# Editing an antibody Fv against a DUF2789 protein

The target was a DUF2789 domain-containing protein from Alteromonadaceae.

Target sequence: MLTENLEMKDLFLQLGLANDDESIETFISEHKGLEKSVKLEEAPFWTESQATFIRQSFFEDAEWTELIDQLDNRLR

Starting Fv, numbered sequentially along each chain: VH: EVQLVQSGGDLVQPGGSLRLSCAVSGFTISSYFMTWVRQAPGRGLEWVSLISLSGSTHYADSVKGRFTISRDNSKNTLYLQMNSLRVEDTAVYYCARLFFNARGYAYLDYWGQGTLVTVSS VL: DIQMTQSPSALSASVGDRVTITCQASQDISSYLNWYQQKPGKAPKLLIYDASKLQTGVPSRFSGGGSGTDFTFTISSLQPEDIATYYCHQVLTARMTFGQGTKVELK

Predicted starting complex, target first:
Amino acid sequence: MLTENLEMKDLFLQLGLANDDESIETFISEHKGLEKSVKLEEAPFWTESQATFIRQSFFEDAEWTELIDQLDNRLR
Amino acid sequence: EVQLVQSGGDLVQPGGSLRLSCAVSGFTISSYFMTWVRQAPGRGLEWVSLISLSGSTHYADSVKGRFTISRDNSKNTLYLQMNSLRVEDTAVYYCARLFFNARGYAYLDYWGQGTLVTVSS
Amino acid sequence: DIQMTQSPSALSASVGDRVTITCQASQDISSYLNWYQQKPGKAPKLLIYDASKLQTGVPSRFSGGGSGTDFTFTISSLQPEDIATYYCHQVLTARMTFGQGTKVELK
């Protein structure tokens, strides 16, 4: 598998979310303010499969980890 | 019923090679993280290696470059190829599934019966 | 790598006693810690996951607690079948580590 130049829209597609720029900004705007004490993968707005994907990505330092960190920062 | 049936343990000399097998029934190994954990006689548990769903591999520093984890999905079998064996590799080797539950909590839920590898001159 | 320091290394207790084992991580591992029981000649068996959650089928006399770096495992009333070695296991990342183990024996 060749996975180069992953973008936020690719992460949203992987999560099963609408991935156009407006939808991404709307998602971030709707969920902004996540408390610092809450682990990203435990945030209440994820489905079970989304939470598991995020946890597994951090666990193995997967190719998605940088994008997930960027999203995490934007949600706080 | 889930079973992890191990084979391939033996007595080998230092510098030798050995391949351990873990034949799985009751779940599809390519759908889960799979691990090898070893236990030297009278000692505690030590993680050895892990293969992810995507096939990415991870190794403990003590075995990196000498051991290779792999799987054959058509046979539903996990392998550990051990090269350049050393006396300190002597242990019972377990295969195990690392399960991530619905909320992503991870644990080793199914274990093989263990197989003894003895490295001595 | 994250070092897990488990204590005591061994203990003796009577049936009905409360048994407590501790595990300390060399860095914050949140709640990503499991407890396993291992009987001689057998593979380990999961008892507790995510520091405090009881695995299905595990008796309620077993419990766990803590987060961050300091964790405890308790058997509220020791039974003869609980004679085993117990291990903590951190799963923060793929480079998982175990504590050294605690052997629990009957007095």
């Amino acid at each position: 598998m060749l996975t180069e130049n992953l973008e936020m829209k690719d992460l949203f597609l992987q999560l099963g979310l609408a991935n156009d720029d407006e939808s991404i900004e709307t998602f971030i705007s709707e969920h902004k303010g996540l408390e610092k004490s809450v682990k990203l993968e435990e945030a209440p707005f994820w489905t079970e499969s989304q939470a598991t994907f995020i946890r597994q990505s951090f666990f193995e330092d997967a190719e998605w980890t940088e994008l997930i960190d960027q999203l995490d920062n934007r949600l706080r | 019923e889930v079973q992890l049936v191990q084979s391939g343990g033996d007595l080998v000399q230092p510098g030798g090679s050995l391949r351990l097998s873990c034949a799985v029934s009751g779940f599809t190994i390519s759908s889960y993280f799979m691990t090898w954990v070893r236990q030297a006689p009278g000692r505690g548990l030590e993680w050895v290696s892990l293969i992810s769903l995507s096939g990415s591999t991870h190794y403990a520093d003590s075995v990196k470059g000498r051991f290779t984890i792999s799987r054959d999905n058509s046979k539903n079998t996990l392998y550990l190829q051990m090269n350049s064996l050393r006396v300190e590799d002597t242990a019972v080797y377990y295969c195990a599934r690392l399960f991530f539950n619905a909320r992503g909590y991870a644990y080793l839920d199914y274990w093989g019966q263990g197989t003894l590898v003895t490295v001595s001159s | 790598d994250i070092q897990m320091t488990q204590s005591p290394s061994a203990l003796s207790a009577s049936v009905g006693d409360r048994v407590t084992i501790t595990c300390q991580a060399s860095q914050d591992i949140s709640s990503y810690l499991n407890w396993y029981q291992q009987k001689p000649g057998k593979a380990p068996k999961l008892l507790i996951y995510d520091a405090s959650k009881l695995q299905t089928g595990v008796p309620s006399r077993f419990s766990g607690g803590g987060s961050g770096t300091d964790f405890t495992f308790t058997i509220s009333s020791l039974q003869p079948e609980d004679i085993a070695t117990y291990y903590c296991h951190q799963v923060l990342t793929a480079r998982m580590t175990f504590g050294q183990g605690t052997k629990v024996e009957l007095k």

Every structure and binding outcome here is a prediction from modelling, not a measurement.

1. The first candidate carried heavy-chain H58S/G104V. Predicted binding was diminished. In CDR-H2, H58 had rested against target E60, whereas the shorter serine found no steady partner. In CDR-H3, G104 had only grazed target T52 and R55, and valine settled against A51 and R55. Light-chain M96 also lost contact with target F59. Neither edit could be blamed alone, and the starting design remained the incumbent.

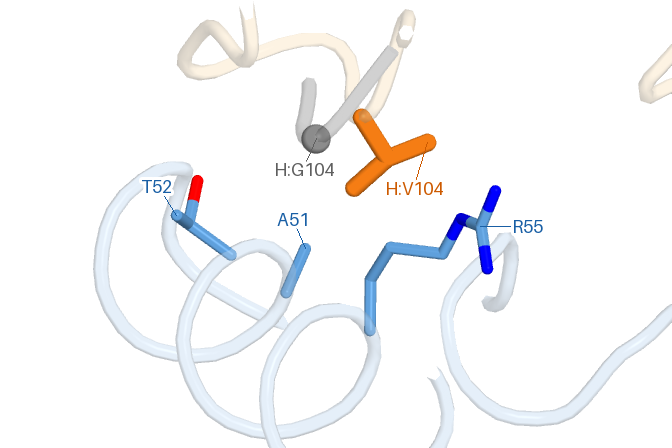
Heavy-chain G104V is shown with target A51, T52 and R55, with the old side chain gray, the new one orange and target residues blue. Each close-up shows one of several predicted models, with close polar atoms joined by dashes; the text follows the consensus of the predictions, so the two can differ.

2. Introducing heavy-chain G104V/A106P raised the predicted affinity. Valine lay against target E41 and R55, and proline reached target F59 from a CDR-H3 position that had made no steady contact. Heavy-chain R103 also gained a salt bridge to target E48. The added nonpolar surface, perhaps with a stiffer loop, may have improved the fit, although neither edit was tested alone. Both were carried forward in the new incumbent.

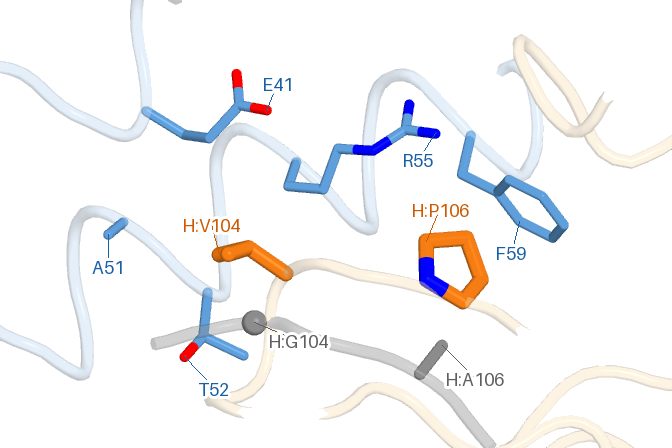
Heavy-chain G104V/A106P is shown with target E41, A51, T52, R55 and F59.

3. Relative to the incumbent, light-chain S31Q made the modelled interaction far weaker. This CDR-L1 serine had hydrogen-bonded to target K39, but glutamine held no steady contact. Heavy-chain R103 also lost its contacts with target T52 and Q56. Glutamine can form hydrogen bonds too, so its greater length was the likelier problem. The edit was dropped.

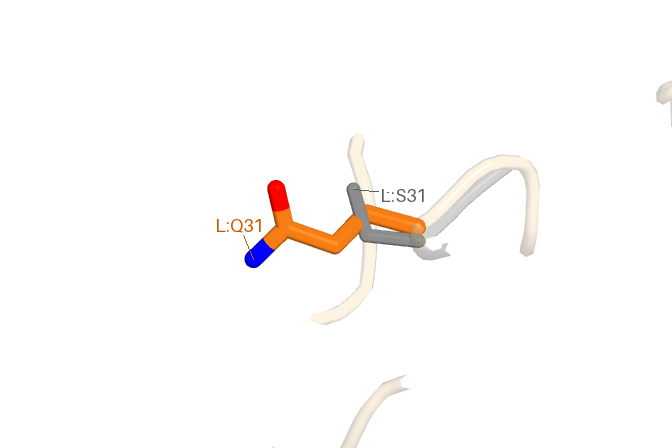
Light-chain S31Q is shown with the old binder laid onto the new pose and no target residue near enough to draw.

4. With light-chain V91I/A94G in place, the binder was predicted to underperform the incumbent. Both CDR-L3 positions kept their backbone hydrogen bonds, 91 to target R55 and 94 to target F59. Isoleucine added contact with F59, while glycine gave up alanine's packing there, and heavy-chain H58 no longer leaned on target E60. The missing methyl group may have outweighed the added one, but the pair left that unresolved. Neither edit was kept.

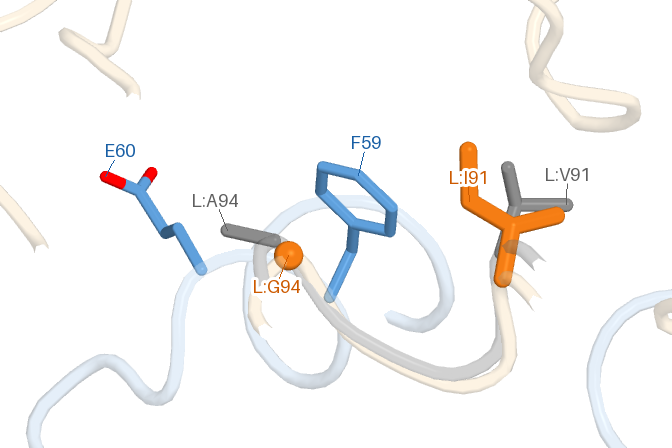
Light-chain V91I/A94G is shown with target F59 and E60.

5. Here heavy-chain R103G was examined. Computed binding was enhanced. The CDR-H3 arginine had formed a salt bridge with target E48 and lain against T52. Glycine gave up both but kept the backbone hydrogen bond to target Q56, which heavy-chain F33 now touched as well. The contacts did not readily explain the gain, though glycine's backbone freedom may have eased the loop. This candidate became the incumbent.

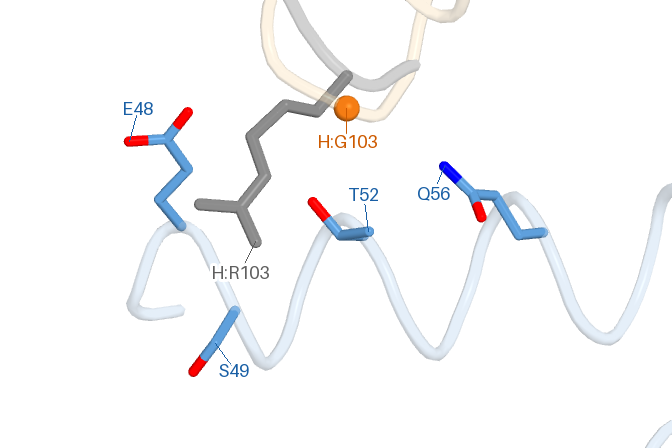
Heavy-chain R103G is shown with target E48, S49, T52 and Q56.

6. Introducing light-chain Y32F lowered the expected affinity. The CDR-L1 tyrosine had nestled against target K39, E41 and R55 and hydrogen-bonded to E41. Phenylalanine stayed against K39 and R55 but lost E41, and light-chain M96 came away from target F59. Because the two side chains differ only by a hydroxyl, its bond to the glutamate probably mattered. The incumbent stood.

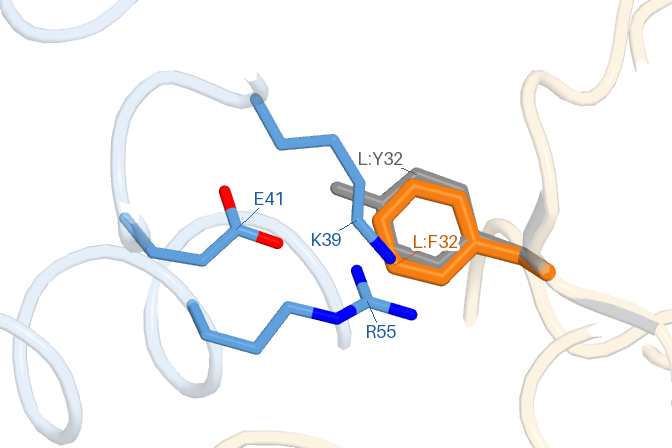
Light-chain Y32F is shown with target K39, E41 and R55.

7. Compared with the incumbent, heavy-chain Y105L weakened the predicted interaction. The CDR-H3 tyrosine had hydrogen-bonded to target E42, while leucine, shorter and nonpolar, made no lasting contact. Heavy-chain V104 gained a backbone hydrogen bond to target R55, but light-chain M96 lost target F59. The position seemed to suit a ring that holds a hydroxyl out to the carboxylate, and tyrosine was retained.

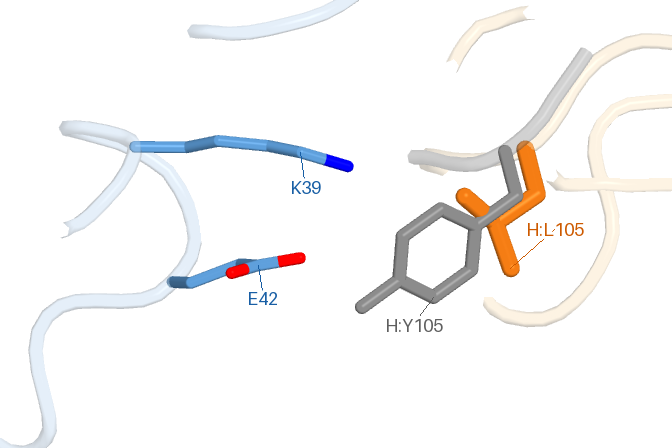
Heavy-chain Y105L is shown with target K39 and E42.

8. With heavy-chain L50Y and light-chain Y32F in place, the binder fell far short of the incumbent in predicted binding. The new CDR-H2 tyrosine kept leucine's contact with target F59 and hydrogen-bonded to its backbone. However, light-chain A94 lost its own backbone bond to F59, and heavy-chain H58 let go of target E60, which bonded instead to the backbone of heavy-chain L53 and S54. Light-chain F32 again lacked the bond to target E41. Since Y32F alone had cost less, the bulky tyrosine probably added to the damage. Both edits were discarded.

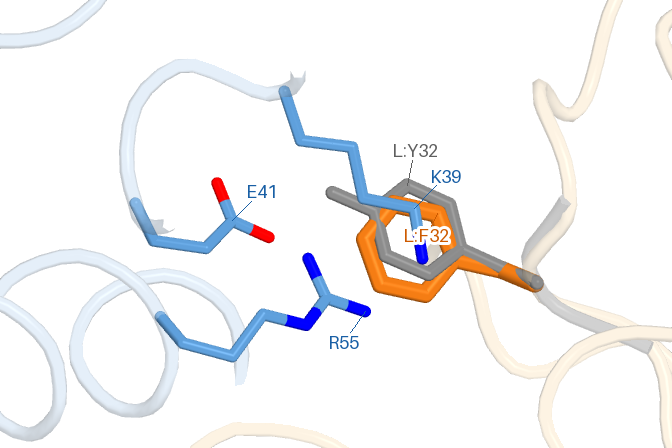
Light-chain Y32F is shown with target K39, E41 and R55.

9. This candidate carried light-chain S30T/S31N. Predicted binding was essentially unaffected. In CDR-L1, threonine sat against target K39, which S30 had merely brushed, and asparagine preserved the hydrogen bond from position 31 to that lysine. Set beside S31Q, this suggested that position 31 accepts a polar side chain as long as it is short. The incumbent was unchanged.

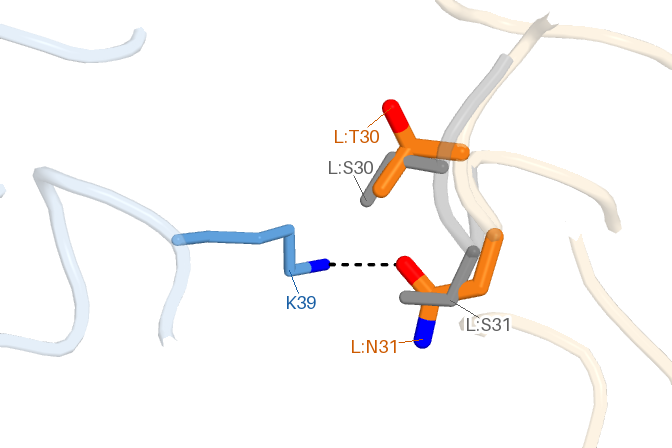
Light-chain S30T/S31N is shown with target K39.

10. Introducing heavy-chain L50I kept the computed affinity about the same. Isoleucine met target F59 as leucine had, although heavy-chain F33 lost contact with target Q56. This CDR-H2 site apparently tolerated different branching when size and hydrophobicity were conserved. The edit was not carried forward.

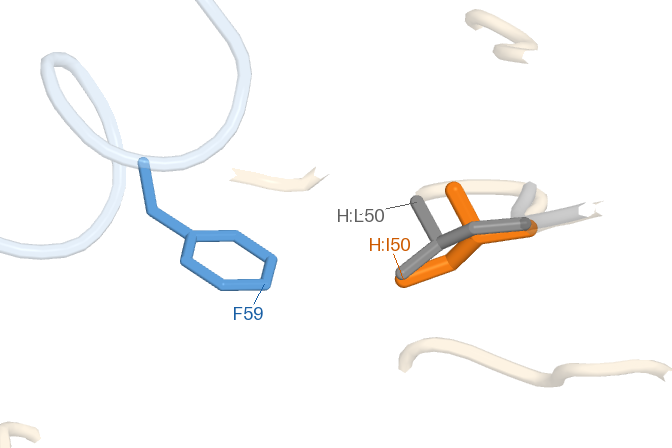
Heavy-chain L50I is shown with target F59.

11. Relative to the incumbent, heavy-chain V104Y with light-chain M96F made the modelled interaction weaker. Tyrosine kept valine's contacts with target E41, A51 and R55 and added E42. In CDR-L3, phenylalanine only skimmed target F59, where methionine had fitted closely. A rigid ring may have followed that surface less well than a flexible chain, but the effects of the two edits were not separated. Neither was kept.

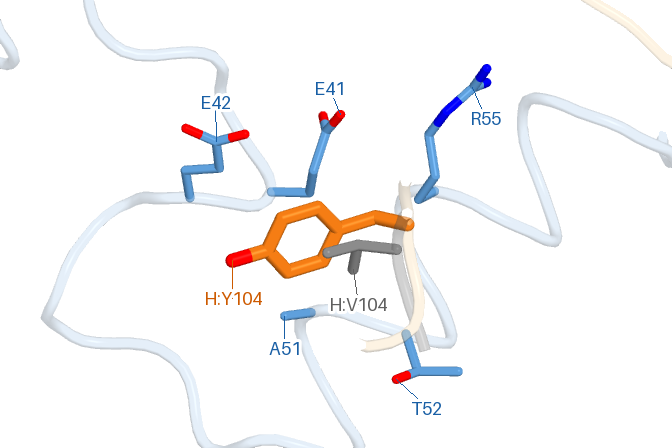
Heavy-chain V104Y is shown with target E41, E42, A51, T52 and R55.

12. With heavy-chain H58N and light-chain L92K in place, the binder was predicted to outperform the incumbent. Histidine had lain against target E60 and bonded to its backbone, whereas asparagine made only glancing contact with F59 and E60. Lysine kept the CDR-L3 backbone bond to target R55, against which heavy-chain F100 and P106 now settled. Light-chain A94 switched its backbone bond from target F59 to F58, and heavy-chain L50 left F59. The edited side chains did not explain the gain, which may have come from this wider rearrangement. Both edits entered the incumbent.

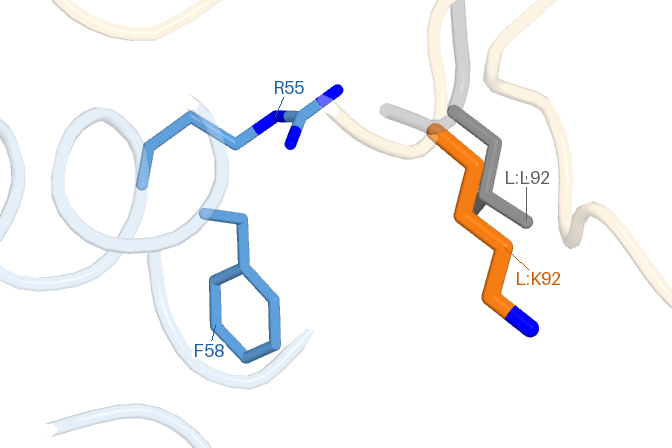
Light-chain L92K is shown with target R55 and F58.

13. Here heavy-chain Y105R was examined. Predicted binding was greatly diminished. Tyrosine had hydrogen-bonded to target E42, and arginine might seem a natural partner for that acid. Yet this candidate could not be placed reliably on the target, so its contacts were unknown. Together with Y105L, the result suggested that neither hydrophobicity nor positive charge could stand in for tyrosine's shape and hydroxyl. The incumbent stood.

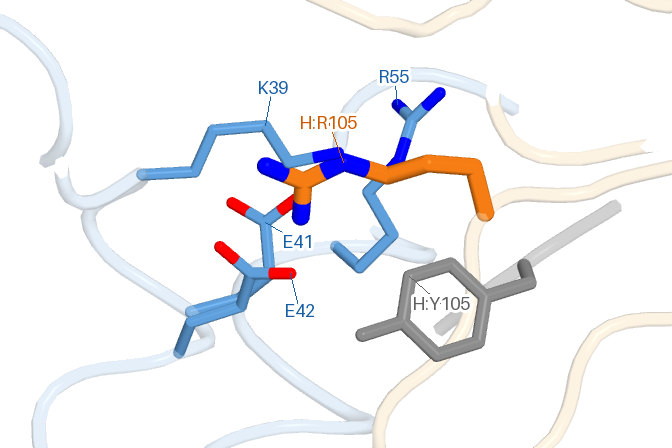
Heavy-chain Y105R is shown laid onto the earlier design's pose, with target K39, E41, E42 and R55.

14. Introducing heavy-chain S56Y left the expected affinity roughly unchanged. The CDR-H2 serine had hydrogen-bonded to target E60 and the backbone of D61. Tyrosine lay across both residues instead, while heavy-chain L53 and S54 gained backbone bonds to E60. The new interactions plausibly offset the lost ones, and the incumbent kept its serine.

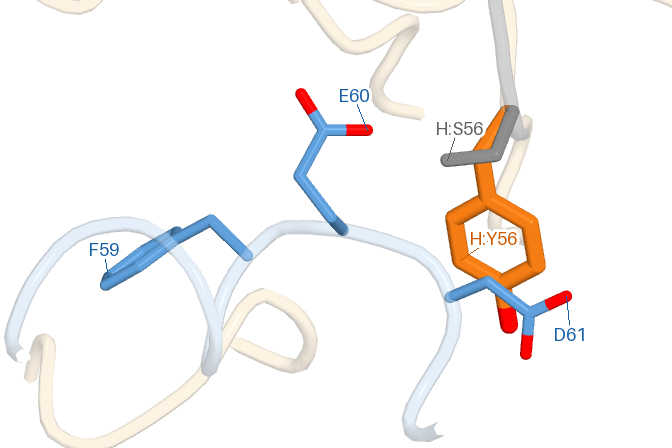
Heavy-chain S56Y is shown with target F59, E60 and D61.

15. Compared with the incumbent, light-chain D50E made the predicted interaction far weaker. The CDR-L2 aspartate had formed a salt bridge with target K39 while sitting near the like charge of target E42. Glutamate made no steady contact, the binder shifted on the target, and the bonds from heavy-chain Y105 to target E42 and heavy-chain S54 to target E60 disappeared. The extra methylene may have misplaced the charge between an attracting and a repelling neighbor. The edit was dropped.

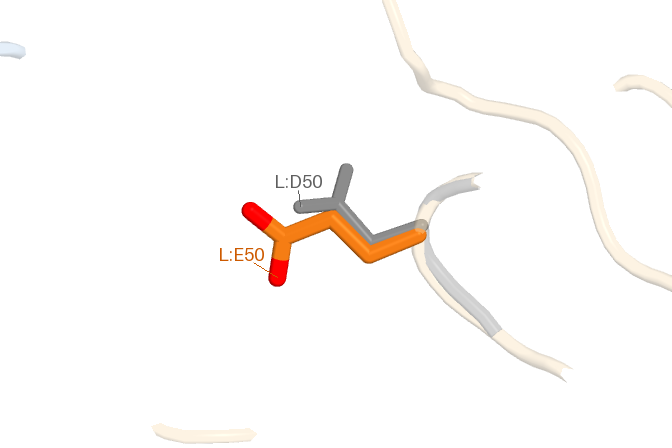
Light-chain D50E is shown with the old binder laid onto the new pose and no target residue near enough to draw.

The best design overall was candidate 12, which carried heavy-chain H58N/R103G/G104V/A106P and light-chain L92K. It was predicted to bind far better than the starting design, and its interface was modelled with confidence.

Final sequence: VH: EVQLVQSGGDLVQPGGSLRLSCAVSGFTISSYFMTWVRQAPGRGLEWVSLISLSGSTNYADSVKGRFTISRDNSKNTLYLQMNSLRVEDTAVYYCARLFFNAGVYPYLDYWGQGTLVTVSS VL: DIQMTQSPSALSASVGDRVTITCQASQDISSYLNWYQQKPGKAPKLLIYDASKLQTGVPSRFSGGGSGTDFTFTISSLQPEDIATYYCHQVKTARMTFGQGTKVELK

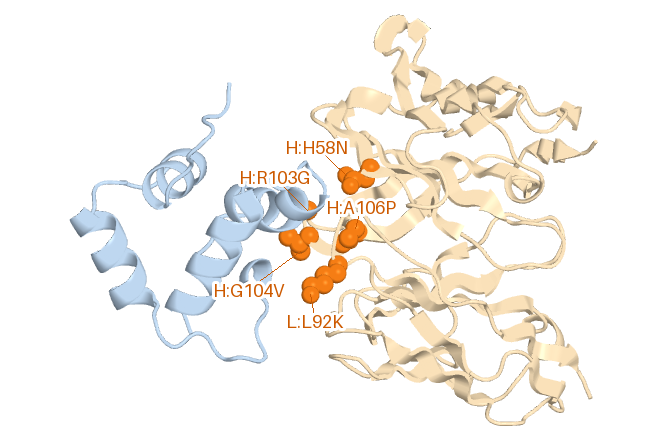
The whole final complex is shown with the target pale blue, the binder pale orange and the side chains that differ from the start as orange spheres.

Against this target, the predictions favored nonpolar cover for the helical residues R55, Q56 and F59. Heavy-chain F33, L98, F100, V104 and P106 and light-chain A94 supplied it, alongside a flexible glycine at heavy-chain 103. Backbone hydrogen bonds from light-chain 91, 92 and 94 held target R55 and F58.

Around that core, the predictions favored polar groups with the reach to meet each charged residue. Target K39 was best served by aspartate at light-chain 50 and a short serine or asparagine at light-chain 31. Target E41 and E42 paired with tyrosines at light-chain 32 and heavy-chain 105, respectively. Target E60 was held by serines at heavy-chain 52, 54 and 56, the last of which also tolerated tyrosine.

The predictions disfavored lengthening the partners of target K39 to glutamine or glutamate, and replacing either of the tyrosines facing E41 and E42. On the less certain evidence of paired edits, they also disfavored glycine at light-chain 94 and aromatic rings at heavy-chain 50 or light-chain 96.